The binder covers a patch of β-strands and adjoining loops on a bacterial Ig-like domain-containing protein from Streptomyces. Small residues lie in the middle of this patch, with several lysines around them. Nothing here has been assayed, and the structures and all effects on binding are computed predictions.

Target sequence: MATASITVKANHTSVKARESVTLAGHAKDAKTGTKLVLQHMHNGKWTTLHANTTVKKGGVFKLTEKLRTKGTEHLRVSTSDGKTHSPTVTVKVH

Starting binder, 67 residues: MSSSFSSLRRRLQRLAFEMLDRLEELDDAFEAEVAASGSPSSEAAREYERYRQVMLYFFIYLLFYLD

Predicted starting complex, target first:
Amino acid sequence: MATASITVKANHTSVKARESVTLAGHAKDAKTGTKLVLQHMHNGKWTTLHANTTVKKGGVFKLTEKLRTKGTEHLRVSTSDGKTHSPTVTVKVH
Amino acid sequence: MSSSFSSLRRRLQRLAFEMLDRLEELDDAFEAEVAASGSPSSEAAREYERYRQVMLYFFIYLLFYLD
Repeated sequence: MATASITVKANHTSVKARESVTLAGHAKDAKTGTKLVLQHMHNGKWTTLHANTTVKKGGVFKLTEKLRTKGTEHLRVSTSDGKTHSPTVTVKVH
Repeated sequence: MSSSFSSLRRRLQRLAFEMLDRLEELDDAFEAEVAASGSPSSEAAREYERYRQVMLYFFIYLLFYLD
């Protein structure tokens, strides 16, 4: 496996509905250009959202998503093959 | 004034995102230098890469610390 681990932080942990959150982090051992996808918890399952990004030199990535539904969003960033994913980031949408 | 750990953590998180912006600026400067000089190995391009490496270490350190 090329990507060993993914660390992520959100710039805001509370936003209004339809406001954006930026997720940024580091994908250890990932090649530049590795595709990372955004996932959220939906009905007890991780669902891949449309938003994605690619890893830059040194494993750095950034991804921005508009959160439309009020409530508590559980987000994570994952490799496309699903083998490596970040810890869960929680964002409250009000 | 009480300096709560949550307040410090928020300030460090903002710093990490600021460092991300600086990394993007260094990447842009590197690409501009390569376009101008025709070489990723020019002295200026290598200087941008050295600065980038320092900022990258700090960024990764902050992410790890905040985890």

From the binder's first helix, Phe17 lies across target Lys9, Ala10, Asn11, Thr22 and Ala24. Gln13 hydrogen-bonds to the backbone of target Ala10, while Leu20 and Glu24 meet target Lys62. From the second helix, Arg52 holds the target loop at Lys57, and Leu56, Phe59, Ile60 and Leu63 cover target Gly58, Val60, Gly25, His26 and Lys9. All edits are to the binder, and each design is built on the current lead, initially this starting sequence.

The first design combines Phe17Trp, Ile60Leu and Leu63Trp, and it is predicted to bind about as well as the current lead. Trp17 covers the same target residues as phenylalanine, and Leu60 stays against target His26. Trp63 trades His26 for target Ala24 and gains a backbone hydrogen bond to target Lys9. There seems to be room for larger rings, although gains and losses may cancel. The edits are not kept.

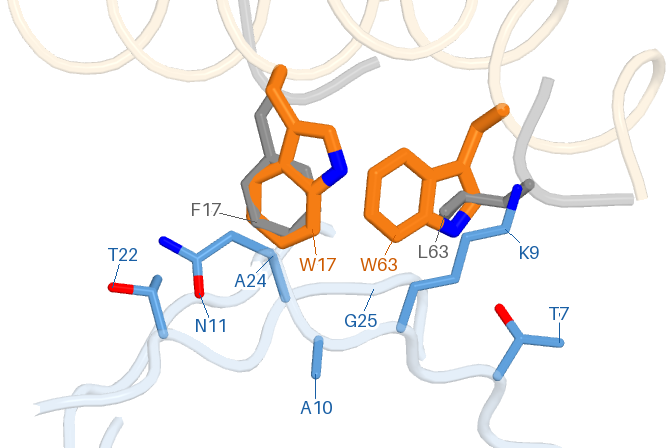
Phe17Trp and Leu63Trp near target Lys9, Asn11, Ala24 and Gly25, with old side chains gray, new ones orange and target residues blue. Here and below, any dashes link polar atoms that lie close in one sampled model; the text counts only contacts that most of the models share.

Relative to the current lead, Phe17Gln, Leu56Phe and Leu63Arg seem in the prediction to strongly disfavor complex formation. The binder cannot be placed reliably, so the new contacts are unknown. Two hydrophobic side chains become polar, and Arg63 would bring positive charge toward target Lys9. Either could hurt, as could the extra bulk at binder position 56.

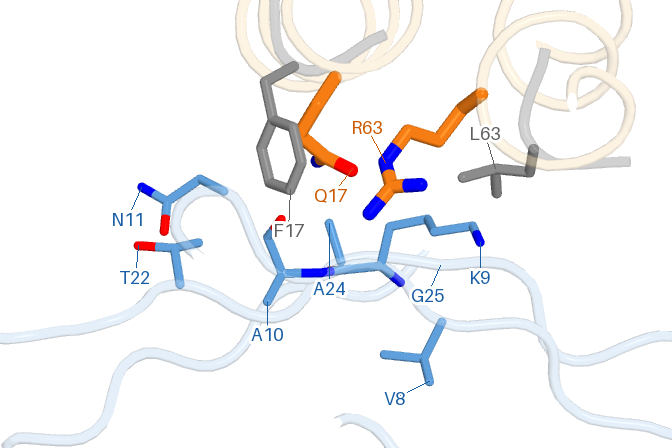
Phe17Gln and Leu63Arg, laid onto the earlier design's pose, with target Lys9, Asn11, Ala24 and Gly25.

A single change is made in the second helix, Ile60Leu, and the predicted outcome for binding is a decline. Both isomers touch target His26, but binder Phe17 loses target Lys9 and binder Phe59 loses target Gly25, while new contacts form elsewhere. Moving the side chain's branch point may shift how the helices sit. The current lead stands.

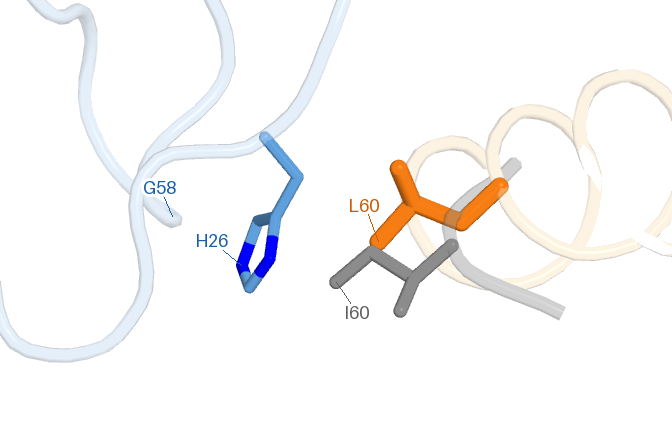
Ile60Leu with target His26 and Gly58.

The set Glu24Gln, Glu49Asn and Arg52Leu is likely a large setback for predicted binding. No dependable complex emerges. In the current lead, Glu24 pairs with target Lys62, Glu49 grazes target Lys57, and Arg52 hydrogen-bonds to the Lys57 backbone. The edits remove all three charges at once, so their effects cannot be separated.

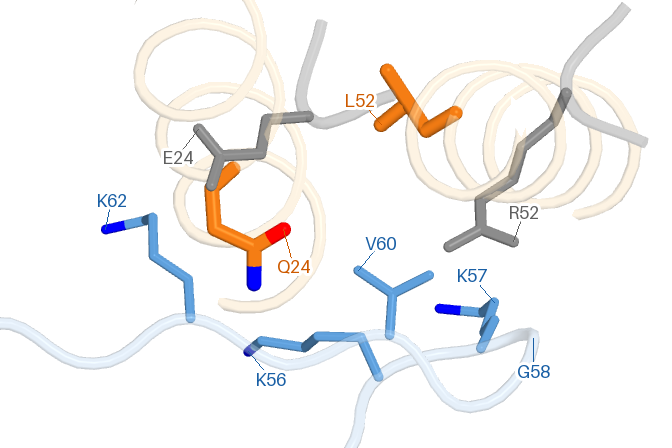
Glu24Gln and Arg52Leu near target Lys56, Lys57 and Lys62.

With Gln13Ile in place, the binder plausibly binds the target better, as modelled. Isoleucine gives up the hydrogen bond to the backbone of target Ala10 and only brushes that residue, but binder Phe17, one turn along the helix, now also reaches target Leu23. An exposed hydrogen bond competes with water and may be worth less than a better-seated ring. This design becomes the current lead.

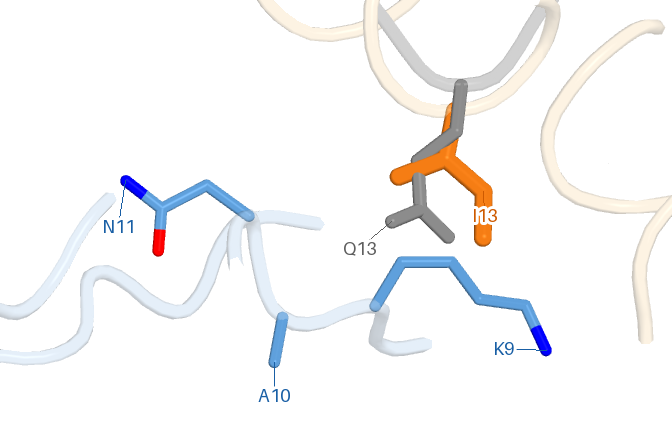
Gln13Ile beside target Lys9, Ala10 and Asn11.

Phe17Val, Phe59Arg and Ile60Leu versus the current lead: a large advantage to the current lead in predicted binding. The variant has no trustworthy placement. Valine is probably too short to span the surface under Phe17, and arginine puts a charge where Phe59 covers target Gly25 and Val60. Both rings go together, so neither loss is isolated.

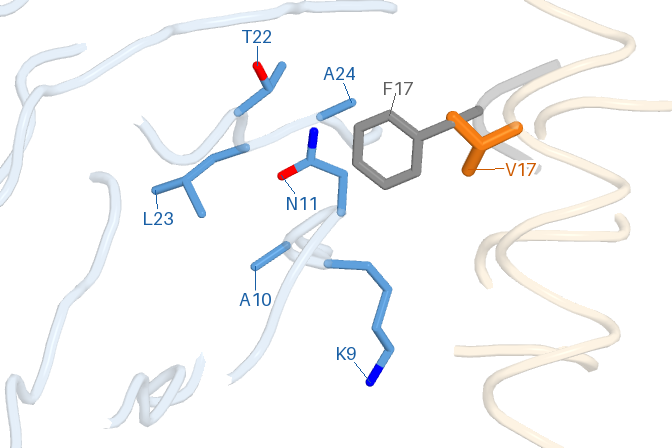
Phe17Val, laid onto the earlier design's pose, with target Lys9, Ala10, Asn11, Thr22, Leu23 and Ala24.

Next come Glu24Val, Phe59His and Asp67Asn, and the variant is predicted to bind far more weakly than the current lead. Its position on the target is uncertain. The edits remove the acids that pair with target Lys62 and Lys9, and they offer a more polar ring to the nonpolar Gly25 and Val60 patch. Any of these may contribute.

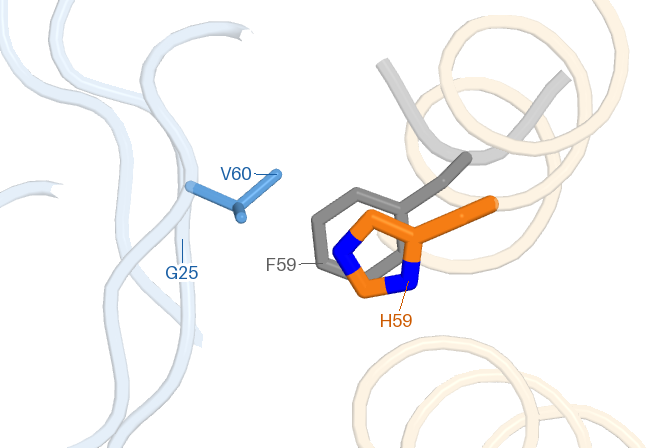
Phe59His with target Gly25 and Val60.

Relative to the current lead, Met19Glu is predicted to strongly disfavor complex formation. Neither side chain at this first-helix position makes lasting contact with the target, and binder Asp21 even gains a salt bridge to target Lys62. The contacts do not explain the result. One possibility is that methionine supports the binder's own fold in a way that glutamate cannot.

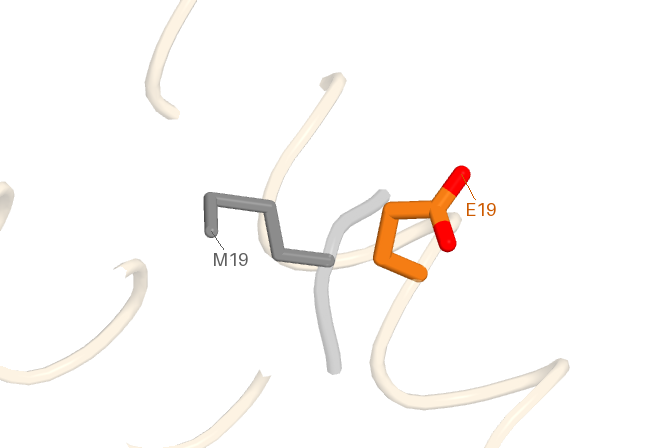
Met19Glu, with no target residue close enough to be drawn.

The next change is Glu24Leu, and the computed outcome for binding is an improvement. Glutamate's salt bridge to target Lys62 gives way to leucine resting against target Lys56, whose long carbon chain can serve as a hydrophobic surface. Binder Asp21 takes over the pairing with Lys62, and binder Leu20 gains target Val60. The design thus appears to add packing while keeping that lysine partnered. The earlier glutamine and valine at this position came with other edits, so they are not comparable tests. This design becomes the current lead.

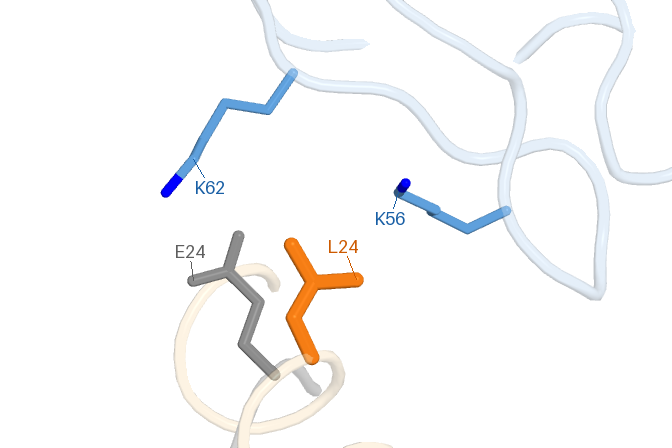
Glu24Leu with target Lys56 and Lys62.

Together, Phe59Leu, Ile60Val and Leu63Tyr are likely a large setback for modelled binding. Phe59 spreads over target Ala24, Gly25 and Val60, whereas leucine only skims Val60. The new binder Val60 keeps target His26, while Tyr63 exchanges His26 for target Ala24. Glycine leaves the strand's backbone open to a flat ring, so losing Phe59 is a plausible cause, though it is not tested alone.

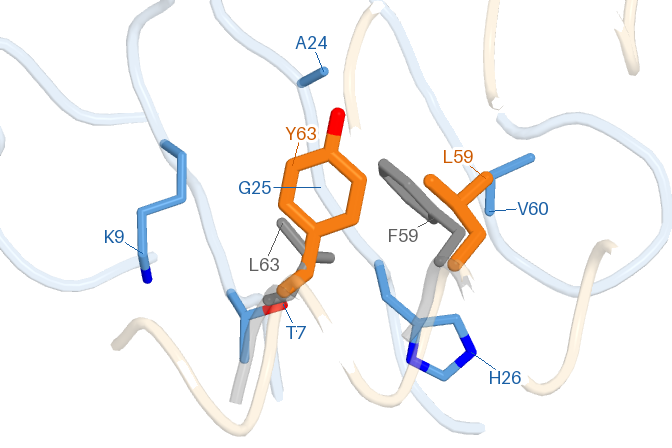
Phe59Leu and Leu63Tyr with target Lys9, Ala24, Gly25, His26 and Val60.

With Glu49Ser in place, the binder is expected to bind the target far worse. In the current lead, Glu49 forms a salt bridge with target Lys57, and the short, neutral serine makes no lasting contact. Binder Leu66 also loses its backbone hydrogen bond to target Lys9. The acid may matter especially because it offsets the positive charge of binder Arg52, which lies against the same lysine.

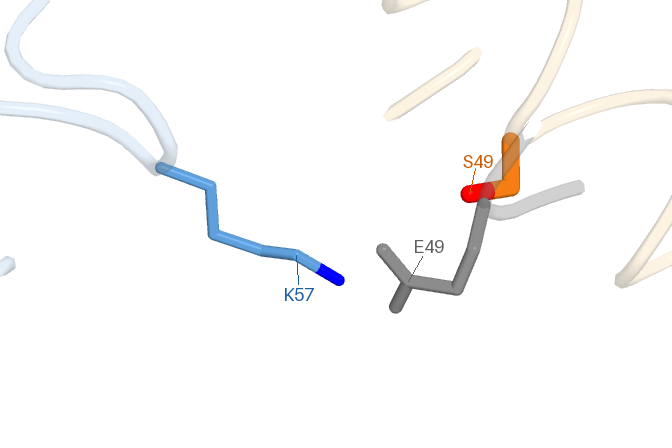
Glu49Ser with target Lys57.

Phe17Gln, Leu23Ala and Leu66Asp versus the current lead: predicted binding favors the current lead by a wide margin. No reliable binding arrangement is found. Binder Leu23 has only a glancing contact with target Val60, and Leu66 bonds to target Lys9 through its backbone. The broad footprint of Phe17 makes its replacement the main suspect, although the two leucines could also support the fold.

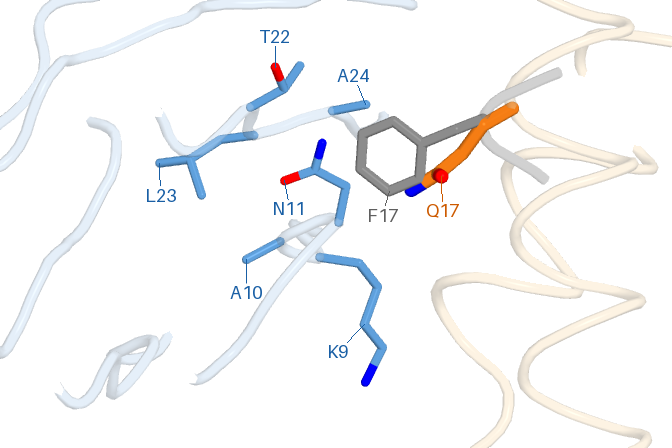
Phe17Gln, laid onto the earlier design's pose, with target Lys9, Ala10, Asn11, Thr22, Leu23 and Ala24.

The Phe17Tyr variant is predicted to bind far more weakly than the current lead. Adding just a hydroxyl leaves the binder without a convincing position on the target. Size alone is an unlikely reason, since tryptophan is accommodated in the first design. More probably, a polar group at the tip of the ring meets a spot with no room or hydrogen-bond partner for it.

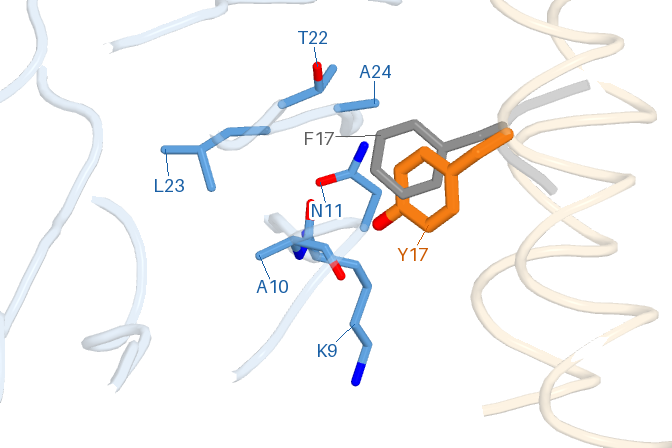
Phe17Tyr with target Lys9, Ala10, Asn11, Thr22, Leu23 and Ala24.

Relative to the current lead, Arg9Asn, Leu63Phe and Phe64Tyr seem in the prediction to disfavor complex formation. Asn9 removes a positive charge from beside target Lys9. Phe63 gains target Thr7, Val8 and Ala24 but leaves target His26. Tyr64, unlike the phenylalanine it replaces, lies against Thr7 and His26 and hydrogen-bonds to the histidine. These contacts look favorable and do not account for the decline.

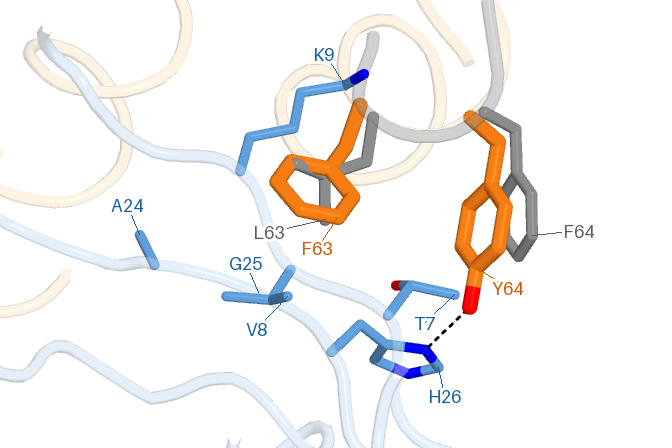
Leu63Phe and Phe64Tyr with target Thr7, Val8, Lys9 and His26.

Three changes are made, Phe17Ile, Glu49Arg and Arg52Tyr, and the predicted outcome for binding is a steep decline. Ile17 retains only target Asn11 from the ring's footprint, and Arg49 loses the salt bridge to target Lys57. Tyr52 preserves both the packing against Lys57 and the hydrogen bond to its backbone, which suggests that the first two edits cost more.

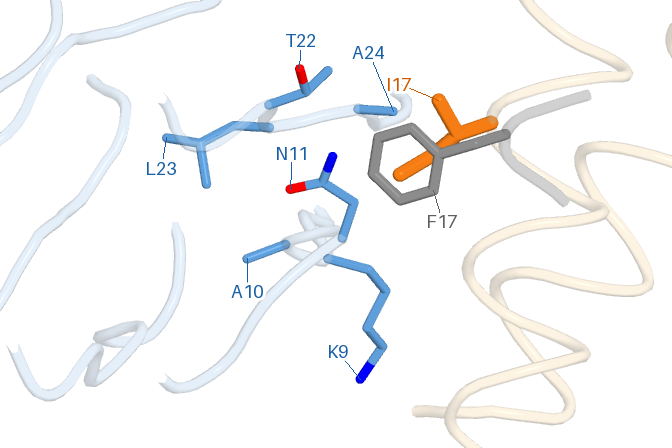
Phe17Ile with target Lys9, Ala10, Asn11, Thr22, Leu23 and Ala24.

Phe64Tyr alone is likely a wash for predicted binding. Neither ring keeps a lasting hold on the target here. Binder Asp27 gains a salt bridge to target Lys57, while the charge of binder Arg52 draws closer to that lysine. The hydroxyl by itself does not appear enough to engage target His26, and the edit is not kept.

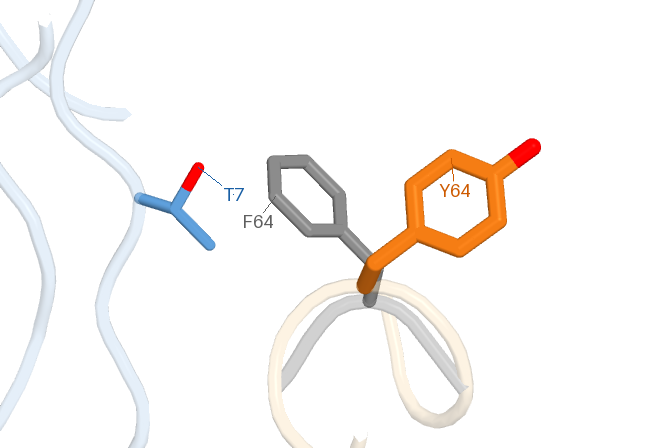
Phe64Tyr with target Thr7.

With Leu23Ile, Ile60Leu and Phe64Tyr in place, the binder plausibly binds the target better, according to the prediction. Ile23 grazes target Val60 as leucine does, and Leu60 stays against target His26. Tyr64 now meets target Thr7 and His26 and hydrogen-bonds to the histidine, while binder Leu20 gains target Ala24 and binder Leu63 gains Thr7. Ile60Leu alone is a predicted loss on the starting sequence, Phe64Tyr alone is neutral, and Leu23Ile is never tested alone, so the credit stays with the combination. This design becomes the current lead.

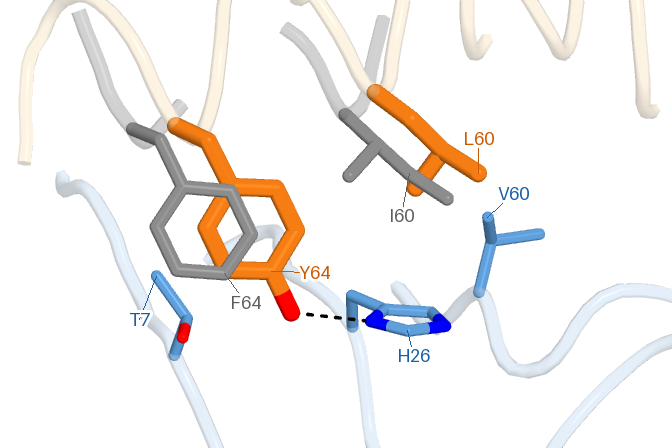
Ile60Leu and Phe64Tyr with target Thr7, His26 and Val60.

That design is the best overall, carrying Gln13Ile, Leu23Ile, Glu24Leu, Ile60Leu and Phe64Tyr. Its interface is modelled with confidence, and it is predicted to bind far better than the starting binder.

Final sequence: MSSSFSSLRRRLIRLAFEMLDRILELDDAFEAEVAASGSPSSEAAREYERYRQVMLYFFLYLLYYLD

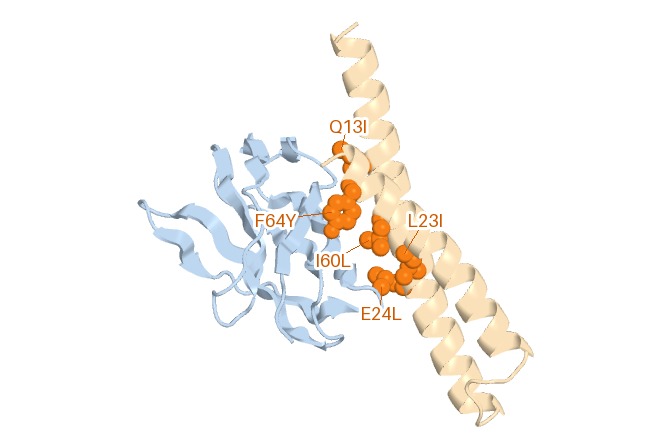
The final complex, with the target pale blue, the binder pale orange and side chains that differ from the start as orange spheres.

Against this target, the predictions favor flat, nonpolar rings over the small residues of the strands. Binder Phe17 covers target Lys9 to Asn11 and Thr22 to Ala24, and binder Phe59 covers target Gly25 and Val60, though the evidence for Phe59 comes only from combined edits. Aliphatic side chains suit the surrounding binder positions, with isoleucine at 13 and leucine at 20, 24, 56 and 63. Binder Tyr64 adds a hydrogen bond to target His26, and is favored in company with binder Ile23 and Leu60.

At the rim, the predictions favor acids facing the target's lysines. Binder Glu49 with Lys57 is the best supported pair, alongside Asp21 with Lys62 and Asp67 with Lys9. Binder position 52 supplies a long side chain that hydrogen-bonds to the Lys57 backbone. The predictions argue against tyrosine or smaller side chains at binder position 17, replacing the ring at 59, removing the acid at 49, and putting glutamate in place of Met19, even though that residue has no steady contact with the target.